Client: What is the target, and where is the binding site?

Consultant: It is an IS110 family transposase from Methanomassiliicoccales, possibly just one domain. The site is mostly helical and mixes hydrophobic patches with charged side chains.

Client: The target sequence is: MRIAIGIDLHSKRSVANAVYAEYGDVPERHAKFLREFNEAFSDFPSTPKWFKKMADTLQKHEAWILIENSTKTHDVYWYLTNLGMNVVIAQAQDLYRITKSVKKTDRNDSSELAGYMRRRIHGECEFAECYMPSPEWMTRRELCRGLSAEKDYLAVTKRRIRAHLLLHGIKLTREYGDITCDRALKELADYKDPYLMMQIKYAIDCRKRVDFNERVVEQTFSGMRMYELIHSIPGFGILSAAYFTSLIIDVSRFPNSSSFTASFGVVPKMRSSADSNPNCSTTHRGDEMARYLLMFCVLSHVKHVPKSVVSKMYRRLVAKGKKKREALVAAGRKLLTVVYAVLRDDRMYVADLDELIRSREEEDGQREDLTFEDLSEKEDKFD

The starting minibinder, with 64 residues, is: MDDFSTDELREIVLRHADDYFRDFLNRFFRRFRKNQFDEDSFSSDYWSRRFRFLLEVFLKVFFS

Folding the sequences together gives this model.
């Protein structure tokens, strides 16, 4: 029997509802099973014991389970999937837009999810599914977030040092790109300033943590084809190449450059294929860290490859009077198309790739006009 | 590495860790433990895979 199941998952209690997946009359034997299932799981503890009991009850059937994404969903997804269940995770906002549902009771919520799953089985309902990375991929991603956090602490220390030098009119013997390099820290220490001595201690400790975390990330990702491809693009260092690898996982998830680019949320909400919905049906809140890192990738790329398509675009936009943030976002979208092309073609970055990307854009007549109003409505996050 | 249990891998990592690496490792495990103390216990398989993967990465860093 094919079964559509909705689970309203909460931290302590859950509610499940199962329906026959096929349309038409339900055979009595199946109807009896579904009634008994719905009685047994109408209100149950959100525990592995109870979800295993559910999975064991379903093992002789083809069960399709829909759960809305929440903080607890990732480990429940993998628990049920490892028990052989077919689990689908949906973005809650997307489901409500599709159905235009009004307020429901708790039982109606599980029943409603079962109905969405049934319609989905028949191709009558589409919603954005959450891609659920493996435990190993989630760990790789967390290692990248850890490295980024340590780099942020070091950046704070650098800003504090520079602010103190400015406040006290202290001029160093040279201009340091990295105020926390060994030569710079040695010169700072010679002032015997108590505040600088404290910041020097923080900088040394932060650098040790950054260096160690960077070795961990590099060891984790070195040798992966996707990592090596992204890392070959000027502007993508160890952290940014690793983090984008951990978000993409498999480039085949993205059928085209537009879907790839949109997945990182570099696109303002104006590109709403859901002009029929209050919220975009392909809403891409994206990854805040990905957007943050991408801006630094663009700045580095422009510096090191001044004649690239991306760099020319950035400088042209700035010359036309675009705000720096708006120009960075636009160039970031273009840089993501370079990432996609490198990955799809399975070829290291080279100057020939820039020409190929330009040619494809001319063929596609790509003229997407990004609105910058959404970006200027928010504070400059990249400060 | 497939021949070792997670507890065996943890002992190997801790035996070869210096004080700085041990402190880093403990900070990282505390973050995983915070996620593990979710009020359900779904974590036994999911978090075990994450923890074992982390130990394997650290062994590679330490012995490379």
């Amino acid at each position: 029997m094919r079964i559509a199941i909705g689970i309203d998952l909460h931290s302590k209690r859950s509610v499940a509802n199962a329906v026959y997946a096929e349309y038409g009359d339900v055979p009595e034997r199946h109807a009896k099973f579904l009634r008994e299932f719905n009685e047994a799981f109408s209100d149950f503890p959100s525990t592995p014991k109870w979800f295993k009991k559910m999975a064991d009850t379903l093992q002789k059937h083809e069960a399709w389970i829909l759960i809305e994404n929440s903080t607890k969903t990732h480990d429940v997804y993998w628990y049920l999937t490892n028990l052989g269940m077919n689990v689908v995770i949906a973005q809650a906002q997307d489901l409500y837009r599709i159905t235009k549902s009004v307020k429901k009771t708790d039982r109606n919520d599980s029943s409603e999810l079962a109905g969405y799953m049934r319609r989905r089985i028949h191709g009558e309902c589409e919603f954005a599914e959450c891609y659920m990375p493996s435990p190993e991929w989630m760990t790789r991603r967390e290692l990248c977030r850890g490295l980024s956090a340590e780099k942020d602490y070091l950046a704070v220390t650098k800003r504090r040092i520079r602010a103190h030098l400015l406040l006290h009119g202290i001029k160093l013997t040279r201009e340091y790109g990295d105020i926390t390099c060994d030569r710079a820290l040695k010169e700072l220490a010679d002032y015997k300033d108590p505040y600088l001595m404290m910041q020097i201690k923080y900088a040394i400790d932060c650098r040790k943590r950054v260096d160690f975390n960077e070795r961990v990330v590099e060891q984790t990702f070195s040798g992966m084809r996707m990592y090596e491809l992204i890392h070959s693009i000027p502007g993508f260092g160890i952290l940014s190449a690793a983090y984008f690898t951990s978000l993409i996982i498999d480039v085949s998830r993205f059928p085209n450059s537009s879907s790839f680019t949109a997945s990182f949320g570099v696109v303002p909400k104006m590109r709403s294929s859901a002009d029929s919905n209050p919220n975009c049906s392909t809403t891409h809140r994206g990854d805040e860290m990905a957007r943050y890192l991408l801006m630094f990738c663009v700045l580095s790329h422009v510096k090191h490859v001044p004649k690239s398509v991306v760099s020319k675009m950035y400088r042209r936009l700035v010359a036309k009077g675009k705000k720096k943030r708006e120009a960075l976002v636009a160039a970031g979208r273009k840089l993501l198309t370079v990432v996609y092309a490198v990955l799809r073609d399975d070829r290291m970055y080279v100057a020939d790739l820039d020409e190929l990307i330009r040619s494809r854009e001319e063929e596609d007549g790509q003229r997407e006009d990004l609105t910058f109003e959404d970006l200027s409505e928010k504070e400059d996050k990249f400060d | 590495m497939d021949d070792f249990s997670t507890d065996e891998l943890r002992e190997i990592v801790l035996r070869h860790a210096d004080d700085y690496f041990r402190d880093f490792l403990n900070r990282f495990f505390r973050r995983f433990r915070k996620n593990q103390f979710d009020e359900d216990s779904f974590s036994s398989d999911y978090w075990s895979r994450r923890f074992r993967f982390l130990l394997e990465v650290f062994l590679k860093v330490f012995f490379s």

How are changes judged?

Consultant: Each candidate is compared with the parent sequence, the best design so far. All structures and binding effects are computed, not measured.

Client: What does proline in place of the binder's Leu54 do?

Consultant: It is predicted to be harmful. Leu54, in helix 3, packs against the target's Thr139 and Leu143. Proline probably disrupts that helix, though the candidate has no reliable pose to show it.

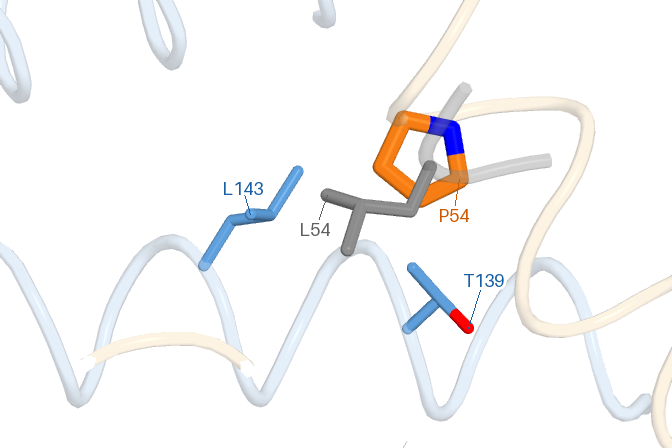
Proline in place of Leu54 near the target's Thr139 and Leu143, with the old side chain gray, the new orange and target residues blue. These views use one predicted model apiece and draw its polar contacts as dashes; the text counts only contacts that most of the models share.

Client: How about phenylalanine in place of Tyr46, with arginine in place of Lys60?

Consultant: The pair is predicted to be harmless, but brings no gain and is not kept. Both sit in helix 3. Phe46 retains tyrosine's contacts with the target's His74, Trp78 and Pro135 and adds Met138, while Arg60 only grazes the target's Gln219, where lysine packs.

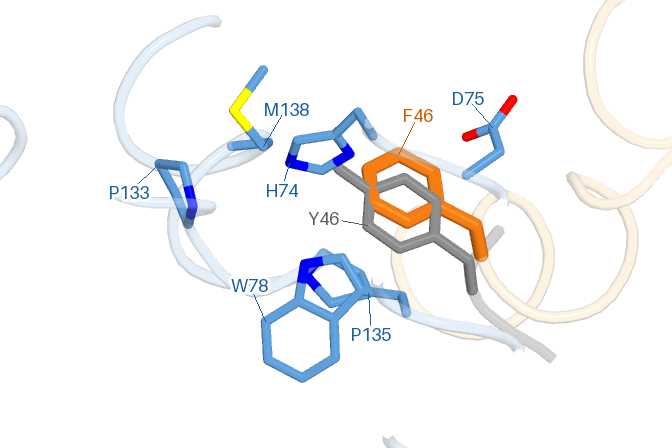
Phenylalanine in place of Tyr46, with the target's His74, Trp78, Pro135 and Met138.

Client: And glycine in place of Asp40, with aspartate in place of Leu54?

Consultant: Predicted binding is much weaker, and the pose is uncertain. Loop residue Asp40 has no lasting target contact to lose. A charge at 54 plausibly suits the target's hydrophobic Leu143 poorly, but the glycine could also contribute.

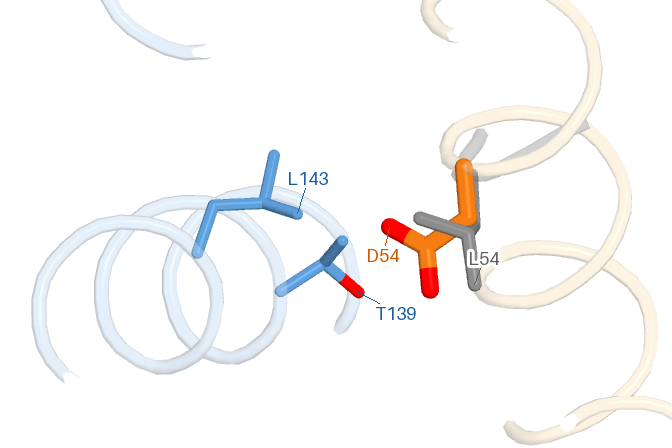
Aspartate in place of Leu54, with the target's Thr139 and Leu143.

Client: What about methionine in place of Phe24, with alanine in place of Ser43?

Consultant: These are expected to help, and both enter the parent sequence. In helix 2, residue 24 trades a faint contact with the target's Asn213 for one with Leu143. In the loop, Ala43 brushes the target's Asp75, where serine has no steady partner. Neither change can be credited alone.

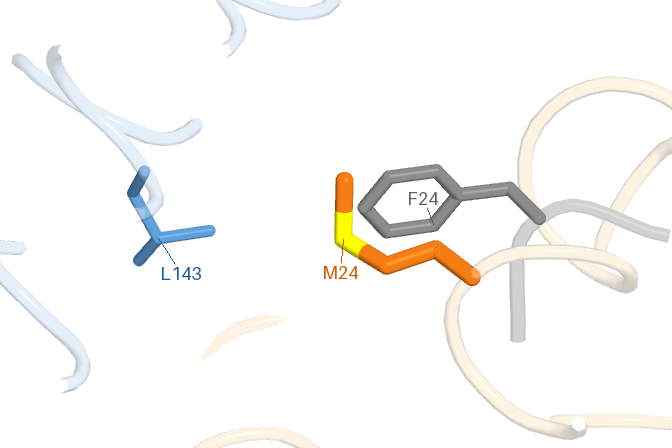
Methionine in place of Phe24 near the target's Leu143, with the old binder laid onto the new pose.

Client: Then tryptophan in place of Met24?

Consultant: The calculation disfavors it, so methionine stays. The light contact with the target's Leu143 disappears and nothing stable replaces it. A large, rigid ring may fit here less easily than a flexible chain.

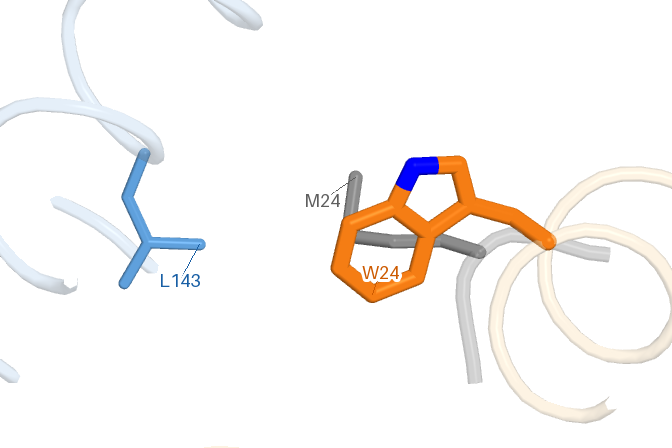
Tryptophan in place of Met24, with the target's Leu143.

Client: What happens with serine in place of Tyr46?

Consultant: It is predicted to stabilize the complex and is carried forward. Tyrosine's packing on the target's His74, Trp78 and Pro135 gives way to glancing contacts with Asp75 and Pro135, and the binder's Arg49 loses a hydrogen bond to the target's Asn82. However, the binder's Ala43 now packs against Asp75. Removing the ring perhaps lets the loop settle closer.

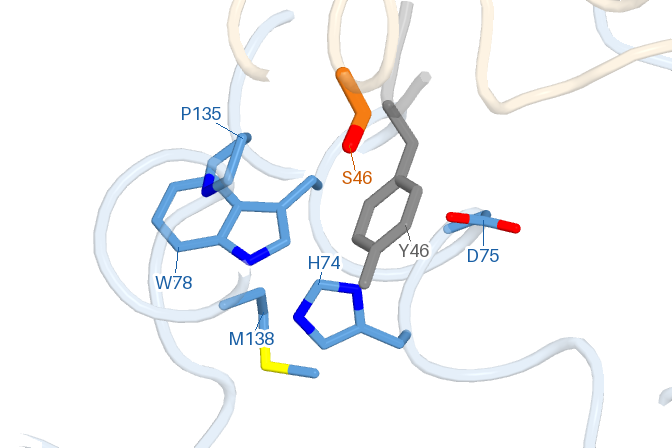
Serine in place of Tyr46, with the target's His74, Asp75, Trp78 and Pro135.

Client: And proline in place of Glu39?

Consultant: It is expected to hurt badly. Either residue only skims the target's Pro48, so direct contact explains little. Packing shifts elsewhere, with the binder's Phe28 leaving the target's Thr139 and Glu142. Proline may force this loop into an unsuitable shape.

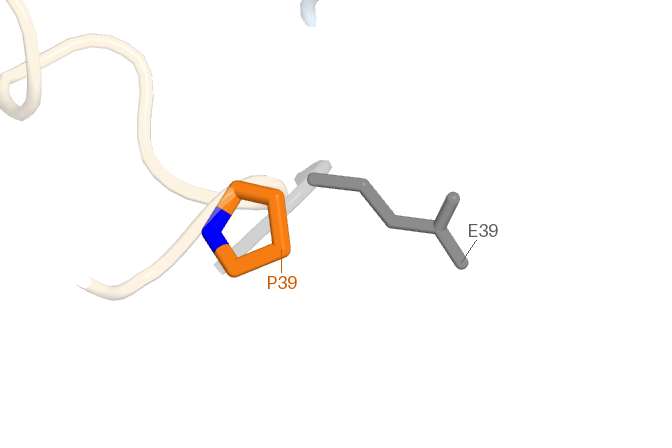
Proline in place of Glu39, with no target residue close enough to be drawn.

Client: How does arginine in place of Tyr20 fare, with glutamate in place of Lys60?

Consultant: Predicted binding is weaker. Tyr20, in helix 2, hydrogen-bonds to the target's Glu150 and packs against it and Arg209. Arginine merely grazes Asp205, Lys208 and Arg209, while Glu60 packs more closely than lysine on the target's Gln219. Losing tyrosine is the likelier cause, though the two changes are not separated.

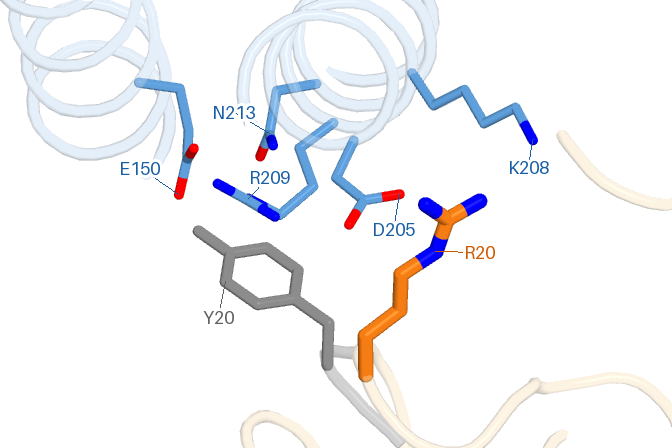
Arginine in place of Tyr20, with the target's Glu150, Asp205, Lys208 and Arg209.

Client: What about leucine in place of Phe53?

Consultant: It is predicted to destabilize the complex. From helix 3, phenylalanine spans the target's Glu136, Thr139, Arg140 and Thr220. Leucine keeps only Glu136 and Thr139, which suggests the ring's reach matters as well as its hydrophobicity.

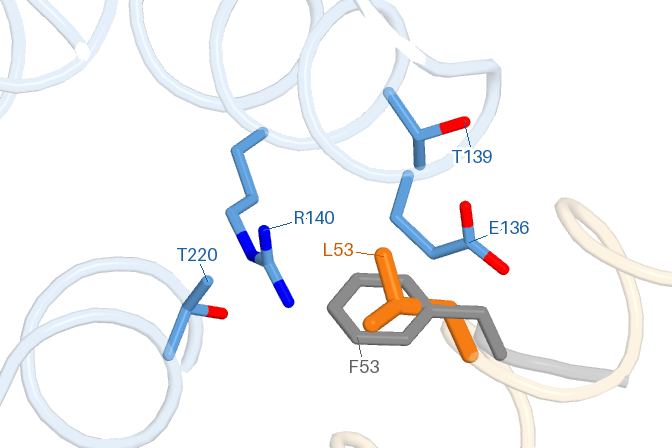
Leucine in place of Phe53, with the target's Glu136, Thr139, Arg140 and Thr220.

Client: And aspartate in place of Ala43?

Consultant: The calculation strongly disfavors it. Alanine rests against the target's Asp75, whereas aspartate brings a second negative charge close to it, and they probably repel. The binder's Phe28 also loses its packing on the target's Thr139 and Glu142.

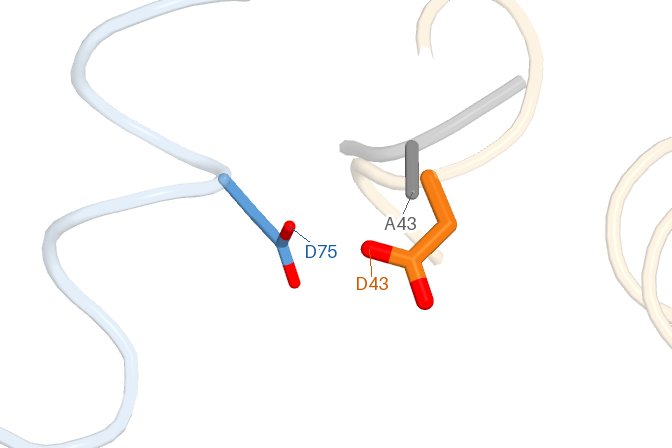
Aspartate in place of Ala43, with the target's Asp75.

Client: What does leucine in place of Phe42 do?

Consultant: It is expected to hurt. This loop phenylalanine nestles among the target's Ser46, Thr47, Pro48, Phe51, Lys72, Asp75, Val76 and Tyr79. Leucine loses Ser46, Lys72, Asp75 and Val76, apparently leaving the pocket underfilled.

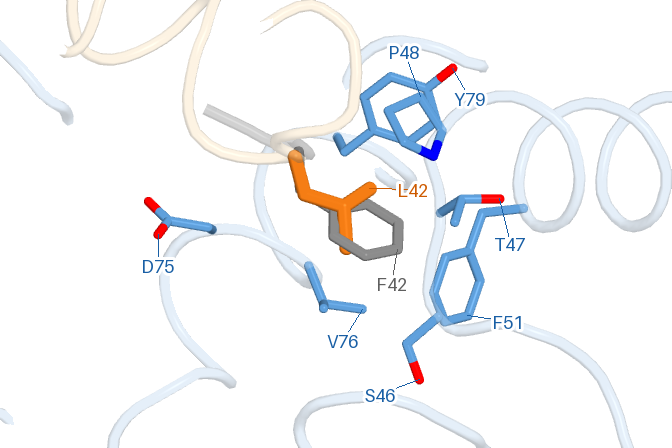
Leucine in place of Phe42, with the target's Ser46, Pro48, Phe51, Asp75, Val76 and Tyr79.

Client: How about glutamine in place of Phe21?

Consultant: Predicted binding is stronger, and glutamine joins the parent sequence. Both residues pack on the target's Phe212 from helix 2. The gains appear elsewhere: the binder's Met24 reaches Phe212, its Leu54 meets Leu143 and its Val57 meets Val216, although its Phe42 loses Lys72. The slimmer side chain may let both helices sit more snugly.

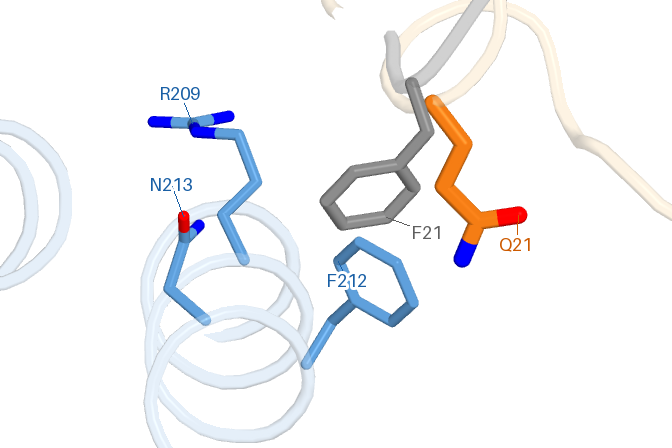
Glutamine in place of Phe21, with the target's Arg209, Phe212 and Asn213.

Client: And isoleucine in place of Phe58, with asparagine in place of Phe62?

Consultant: Predicted binding is about the same, so both phenylalanines stay. Near the end of helix 3, Ile58 keeps the target's Phe212 but loses Val216, and Asn62 has only a faint contact with Phe212. The binder's Tyr20 gains packing on Phe212, perhaps compensating, though other contacts also slip.

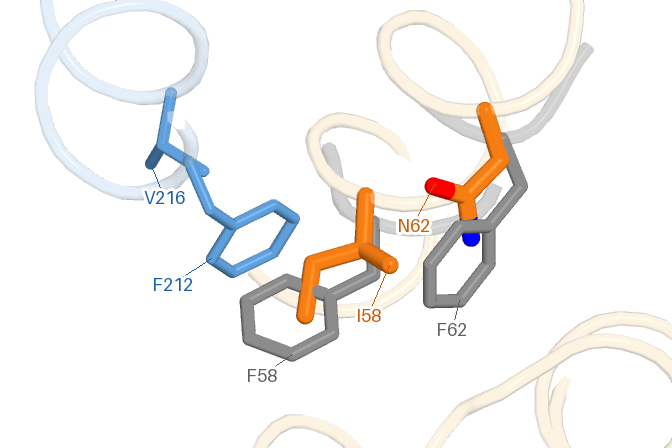
Isoleucine in place of Phe58 and asparagine in place of Phe62, with the target's Phe212 and Val216.

Client: What about isoleucine in place of Val57?

Consultant: It is predicted to be harmless, with no advantage, so valine remains. Both pack from helix 3 against the target's Val216, Gln219 and Thr220, while the binder's Phe53 loses Thr220. The extra carbon seems to add little.

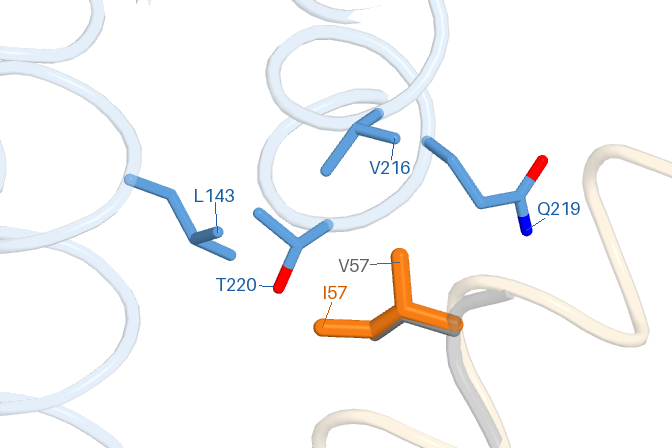
Isoleucine in place of Val57, with the target's Leu143, Val216, Gln219 and Thr220.

Client: Which design is best overall?

Consultant: The one with glutamine in place of Phe21, methionine in place of Phe24, alanine in place of Ser43 and serine in place of Tyr46. Its predicted binding is far stronger than the starting design's, and its interface is modelled with confidence.

Its sequence is: MDDFSTDELREIVLRHADDYQRDMLNRFFRRFRKNQFDEDSFASDSWSRRFRFLLEVFLKVFFS

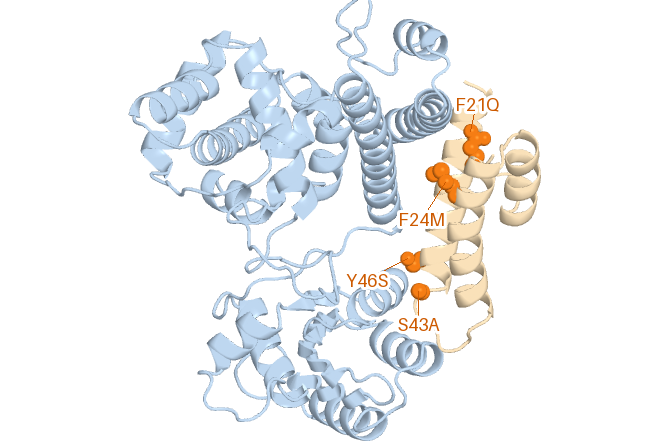
The final complex, target pale blue and binder pale orange, with side chains that differ from the start as orange spheres.

Client: So what does this target want from a binder?

Consultant: The predictions favor aromatic rings at binder position 42, in the pocket by the target's Phe51 and Tyr79, and at 53, reaching Arg140 and Thr220. They support leucine at 54 against Leu143 and, less certainly, tyrosine at 20 bonding to Glu150. Valine or isoleucine at 57 covers Val216.

The modelled interface also has polar links that no candidate tests: the binder's Arg31 and Arg50 pair with the target's Glu142, its Arg49 with Glu136, and its Asp45 with Asn82.

Elsewhere, the calculation prefers less bulk: glutamine at 21, serine at 46, and methionine at 24 together with alanine at 43. The rings at 58 and 62 appear replaceable. It argues against proline at 39 or 54, tryptophan at 24, leucine at 42 or 53, and negative charge at 43 beside the target's Asp75, or probably at 54.